The target is a type I site-specific deoxyribonuclease from Cyanophyceae, possibly just one domain of it, and the binder is a 67-residue minibinder with three helices.

Target sequence: MDFVDQVRAFASTIPAKLGSIKTEEATKHFLIMPFIQQILGYDAFNPDEVMPEYDANVGASTNYKLDYAIFQNGQPAILIECKRYGTDFKNDREWSQLFAYFMATDARIGVLTDGVIYKFYADLERTNKMDKTPFLELNLLNLNESAIREFSKLTKSAFNVAEAITAASELKYVGGIKALLKKQVEEPKSEFVKYFFKELCPENNFVGQLKDEFTGYTQRAIKEFIREEIESLLDEATGRSKTKQETPIPTEPQTETELTTKQTDFSDEEKEGYYILKSILCQVVEPARITHKDTASYCNILLDGNSWRQIVRFYFNNSNSKKLEIFSLDTNGNKVSEKVSIDNVNEIYQYADKFKAIVSAYQQPQFSNKSAAIV

Starting binder: SETPQDFMDEMAGRVRRILANTDPNKVLKERLENLIDYVEDIDADTPEMEAAKQLALRTLRQAADLI

Structure prediction before any mutation:
Amino acid sequence: MDFVDQVRAFASTIPAKLGSIKTEEATKHFLIMPFIQQILGYDAFNPDEVMPEYDANVGASTNYKLDYAIFQNGQPAILIECKRYGTDFKNDREWSQLFAYFMATDARIGVLTDGVIYKFYADLERTNKMDKTPFLELNLLNLNESAIREFSKLTKSAFNVAEAITAASELKYVGGIKALLKKQVEEPKSEFVKYFFKELCPENNFVGQLKDEFTGYTQRAIKEFIREEIESLLDEATGRSKTKQETPIPTEPQTETELTTKQTDFSDEEKEGYYILKSILCQVVEPARITHKDTASYCNILLDGNSWRQIVRFYFNNSNSKKLEIFSLDTNGNKVSEKVSIDNVNEIYQYADKFKAIVSAYQQPQFSNKSAAIV
Amino acid sequence: SETPQDFMDEMAGRVRRILANTDPNKVLKERLENLIDYVEDIDADTPEMEAAKQLALRTLRQAADLI
């Protein structure tokens, strides 16, 4: 089981516990100590690895005890201060306690947690001074896979203090720069817009109408850039070439040559069925809107290339058992289908009224696929 | 009743509709997160559909993280 899966499995146990957790001690016992043991991988019952109620005893500043200290090579490496589950993190008392212990030890990683939210601090801005803001947050009720992967560097098996500080620095500043870039979408800073203006219009002054125009151009460009990246993710995830298996009707007719190299080739019988479908449906839609997608098991006939707008599937691979799967909508708008056996492709004409009906249903202005709209 | 490819194409179509109909990035992120919750609740009947569900979830989380 990989580490991301381990964290997800651990996090899945949390909701059932929360109703019974009313105190800081219950939070430590049922949430935080299991996290140290099962996720961080330090033995919570070995005082050489994990010391509860740690007392630094360095100078006069140790009139209270830290909830946990994690040791590496006999030295405190990670300091942990706990809040009762459900406590508002805006109260700075626990942060101040952690800060004081951070200054009193050589540890470079501090953790503030209520057993569900884990905030990780280092001294990236000034040596021996805990940063005001965390470099990483985990929320076990709303997991982020990227954060889990970065967090794995703090586990016993992976921990190296120099590497952890380098990783924390990169995570904090890369994350901070990303957050600043995202803020520019709605309200770009003048200096940010001016950077692009100076590169593109170096002979002009950044004032008046040009400043206003470039502010708008910058907003539009950032928004479009993000949306193009999301489209690229979708193209990768669907595994589709958008360069037209959806091309116009006159596709290359070299099927005999292609059949020797492909498992999902468009057979002569499937082609015949496809053109029968186009001939029937030209009465209700433009024939170009009727497309096909082949799989190893069947040929899927679609409206507008939309995999949720199936018209019929051809199961023609077994010459002794040709079938059609004919699609329709029930009274609730749920997609249903029926399979019928045929002996030859010309029998497709017998179902013409059913094909016209489902295509007409897809064209209704109120139609949407019935997987519960999220918008 | 849907193939893994059909499932992935529906997910992509839903994201594209959200992109087309949502202007503020905060609202866009919230709508993508709601879609993640919806997909998490889908029962996958076969190992192939479970793999498609997990690929869809990874893709949606990456998209939401861009925002």

The site centres on a helical stretch of the target where I230, L233, L234 and A237 form a hydrophobic strip, bordered by the charges of K223, R227, E231, D235 and R240. The starting binder, our initial working design, lays its first and third helices against this strip. None of these binders has been made or tested; the structures and binding effects are all predictions.

Carrying E2M, L19M and N34D, the binder is predicted to bind about as well as the working design. Its L19, in helix 1, rests on target I230 and makes a backbone hydrogen bond to R227. Methionine loses that bond but lies against R227, I230 and E231, and in the shifted pose binder N25 bonds to R227, perhaps compensating. Positions 2 and 34 have no stable contact before or after. The mutations are not kept.

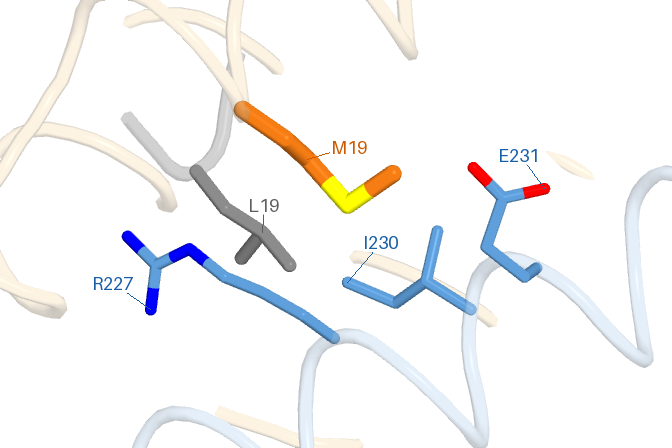
L19M beside target R227, I230 and E231, with the old side chain gray, the new one orange and the target residues blue. Each close-up shows one of several predicted models, with close polar atoms joined by dashes; only those that persist from model to model count as bonds in the text.

Here D6H, E10K and R16V lower predicted binding sharply. The mutant cannot be placed reliably, so we have only the old contacts to reason from. Of these helix 1 residues, R16 alone engages the target, lying along E231 and L234 and forming salt bridges with E231 and D235. Valine has neither the reach nor the charge, making it the likeliest culprit.

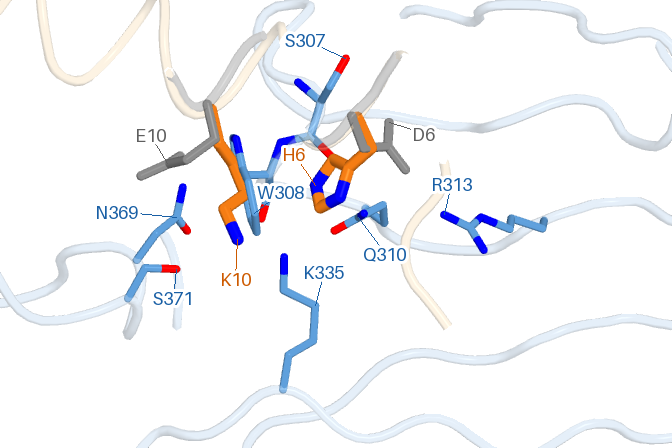
D6H and E10K overlaid on the working design's pose, with target S307, W308, R313 and K335.

Following R17M, L28S and L66F, modelled binding is greatly reduced, and no convincing complex forms. Binder L66, in helix 3, sits against target E229 and I230, where a rigid ring may not fit. L28 only grazes target R227, though serine could weaken the binder's own core, and R17 has no steady partner to lose.

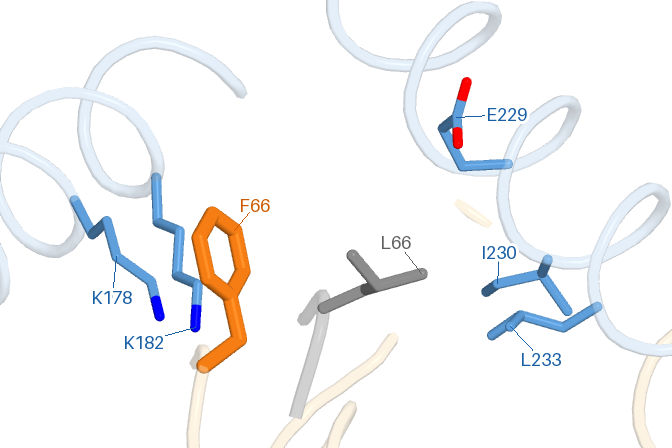
L66F overlaid on the working design's pose, near target E229, I230 and L233.

With T22Y, D23W and P24H, the binder is expected to bind far more weakly, and its placement becomes uncertain. In this loop after helix 1, the T22 backbone bonds to target R227, D23 pairs with K223, and P24 brushes E186. The bulky replacements remove the charge pair and probably reshape the turn.

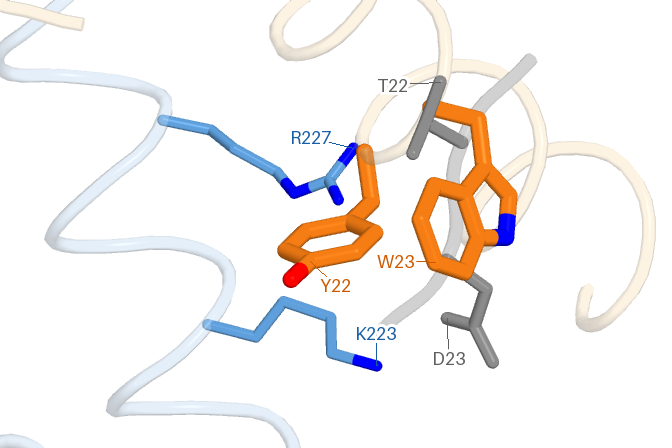
D23W and T22Y overlaid on the working design's pose, beside target K223 and R227.

The mutations L19E, L35I and I67D cut computed binding severely, leaving no dependable pose. Binder L19 and the terminal I67 both lean on target I230, while L35 has no lasting contact. Carboxylates are costly to strip of water, so placing them against the hydrophobic strip plausibly explains the loss.

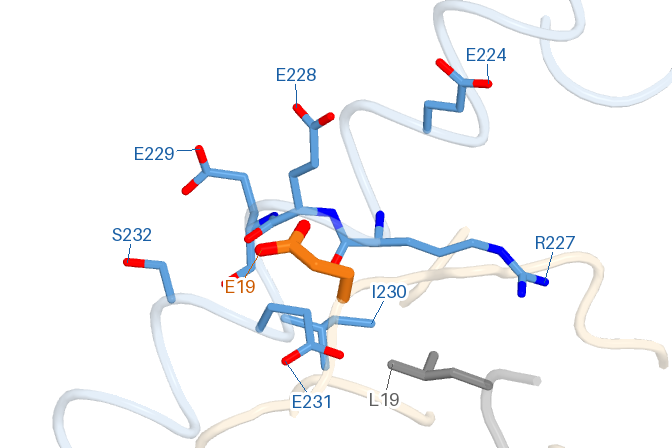
L19E overlaid on the working design's pose, among target R227, I230 and E231.

After D6E, M8I and I67V, predicted binding is essentially unaltered, and the working design stays. The pose shifts, and isoleucine at binder position 8 meets target T238 as well as A237, the methionine's partner. The shorter V67 only skims target K182, I226 and I230, where I67 sits properly against I230. Neither acid at position 6 holds a contact. Small gains and losses may cancel.

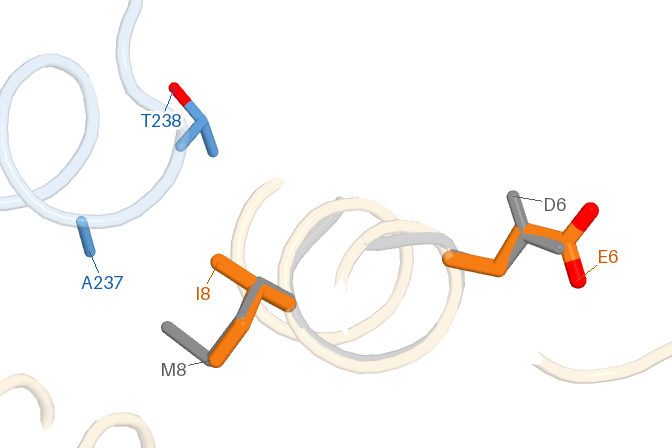
M8I and D6E with target A237 and T238, the old binder overlaid on the new pose.

Carrying Q5Y, D6E and I67V, the binder improves in predicted binding and becomes the working design. The mutated residues do not explain why: Y5 gives up the glutamine's hydrogen bond to the target T238 backbone, E6 has no partner, and V67 again makes only glancing contact. The pose moves, however, so that binder E2 hydrogen-bonds to target S307 and binder F7 meets W308. Engaging this target loop may supply the gain.

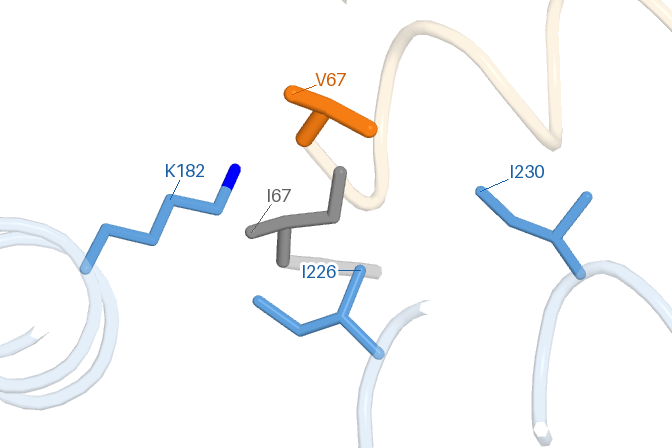
I67V with target K182, I226 and I230.

Here Y5Q, R17F and Q62K raise modelled binding, and all three are carried forward. Binder Q5 recovers its bond to the T238 backbone, position 17 trades contact with target N369 for a ring laid against Q366, and K62 rests on L233 as the glutamine does. Elsewhere, binder E2 settles against target N306 and S307, and binder R14 against F367, while binder Y38 leaves V375. The added packing probably helps, but no single mutation can take the credit.

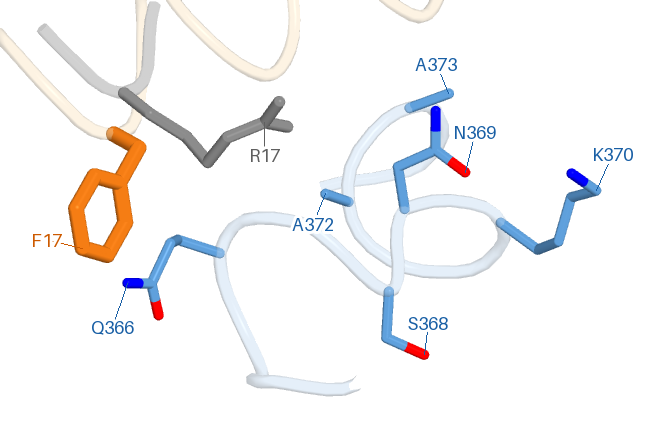
R17F with target Q366, S368, N369 and their neighbours.

Following Q5R, F17R and Y38A, predicted binding is reduced. Binder R5 loses the T238 bond and brings a positive charge close to target R240, and R17 merely brushes S368 in place of the ring's contact with Q366. Y38, in helix 2, lies against target W308 and K335 and bonds to the W308 backbone; alanine does none of this. Binder N34 and D41 also lose their bonds to target N334 and K335, which suggests that the tyrosine steadies this patch.

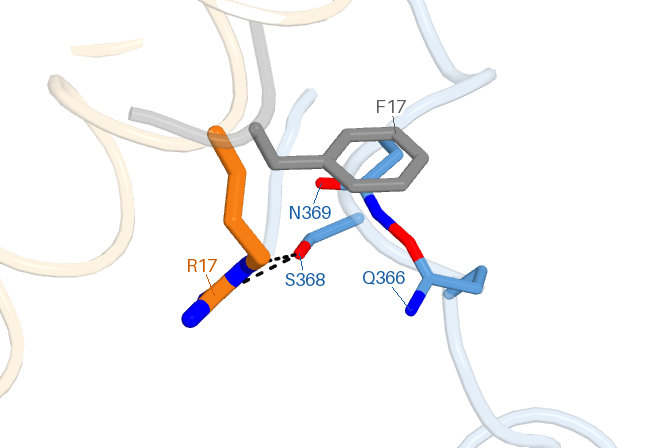
F17R with target Q366, S368 and N369.

With F17R, A51Q and T59V, computed binding is far weaker than the working design's. Binder position 17 lets go of target Q366 and position 51 of P250, where a small side chain may fit best. V59 keeps target A237 but loses L233. The pose shifts and binder E2 loses its hydrogen bonds to S307, so the damage seems to spread beyond the mutated sites.

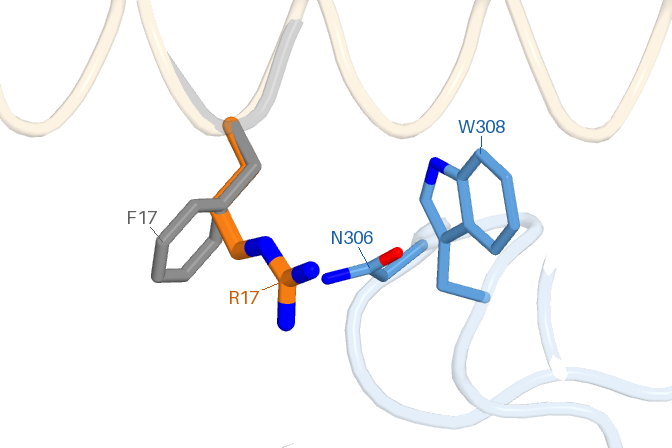
F17R with target N306 and W308, the old binder overlaid on the new pose.

Together, D9T, P24N and V67K lower expected binding steeply, with no trustworthy placement. Threonine cannot replace the salt bridge from binder D9 to target R240, and lysine at 67 would put a charge near target K182 and hydrophobic I230. P24 hardly reaches the target but may stiffen its own loop. Any of these could contribute.

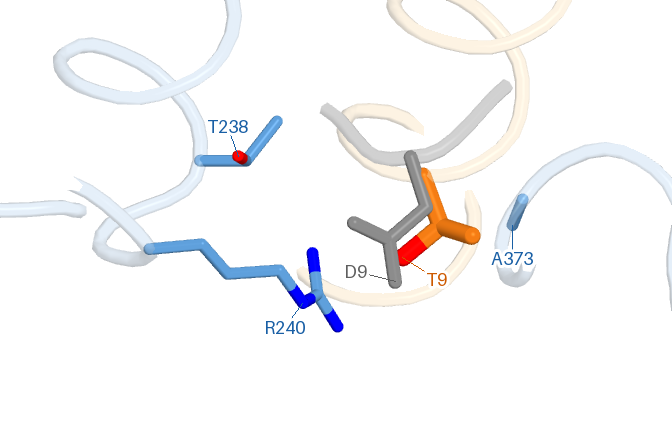
D9T overlaid on the working design's pose, with target T238, R240 and A373.

After S1N, L28I and T59I, predicted binding is much reduced. Position 1 stays free, and position 28 loses its faint touch on target R227. I59, like valine, holds target A237 but not L233. The pose moves, parting binder R14 from F367 and F17 from Q366 and breaking the T22 bond to R227. The repeated pattern suggests that threonine helps seat helix 3, although neither mutant isolates it.

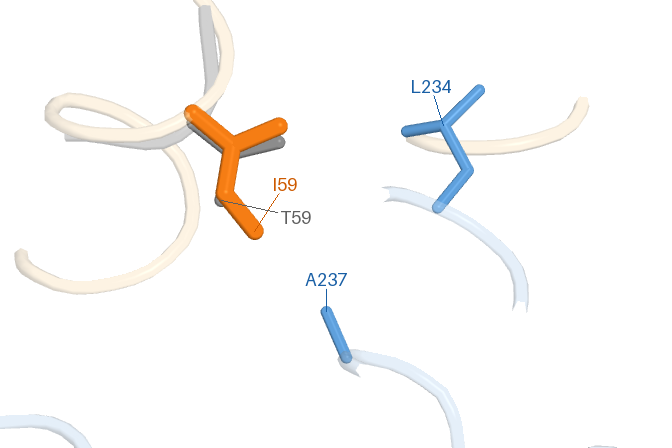
T59I with target L234 and A237, the old binder overlaid on the new pose.

Carrying Q5L, M8I and K62Y, the binder is strongly impaired in modelled binding and finds no well-defined position. Leucine cannot make the Q5 hydrogen bond, though the tyrosine mutant manages without it. M8I appears harmless in the earlier setting, but binder M8 now spans target A237 and I249, which a shorter, branched residue may not manage. Tyrosine at 62 could also crowd target L233.

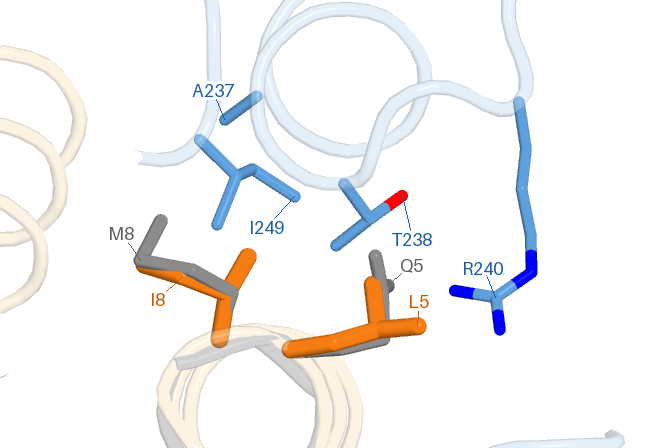
M8I and Q5L overlaid on the working design's pose, with target A237, T238, R240 and I249.

Here Q5S, K26A and D37P keep predicted binding about steady, and the working design stands. Serine drops the bond to target T238, alanine drops a marginal contact with E186, and position 37 has no stable partner either way. Binder L55 moves from target T247 to A237, L66 gains L233, and D43 loses its bond to Y298. These exchanges may balance, though they do not explain why helix 2 tolerates a proline.

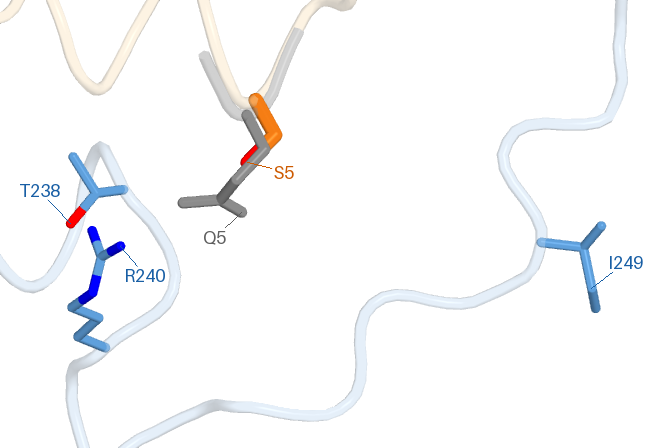
Q5S with target T238, R240 and I249.

The best design overall differs from the start by D6E, R17F, Q62K and I67V. It is predicted to bind far better than the start, with a confidently modelled interface.

Final binder: SETPQEFMDEMAGRVRFILANTDPNKVLKERLENLIDYVEDIDADTPEMEAAKQLALRTLRKAADLV

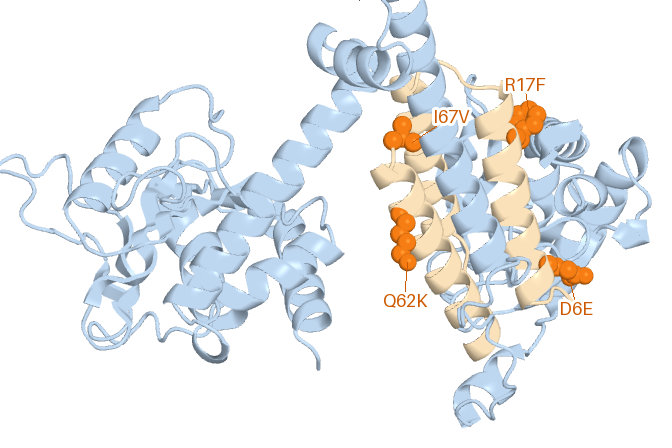
The whole final complex, with the target pale blue, the binder pale orange and the side chains that differ from the start as orange spheres.

The predictions favor a binder that covers the target's hydrophobic strip with nonpolar side chains at M8, M11, A12, V15, L19, A63 and L66, with threonine at 59. Around it they favor complementary charges: binder R16 against E231 and D235, D9 against R240, and D23 against K223. The better designs also reach the target's S307 and W308 loop, which the best holds through hydrogen bonds from E2 and the aromatic rings of F7 and Y38, while F17 covers target Q366.

The hydrogen bond at binder position 5 looks dispensable, and methionine at 19 and valine at 67 appear acceptable. Because the mutations come in groups, the cautions are inferences, but the predictions argue against charge at 19 or 67, larger residues at 51 or 66, valine or isoleucine at 59, bulky rings in the loop from 22 to 24, trimming Y38, and removing the salt bridges that border the strip.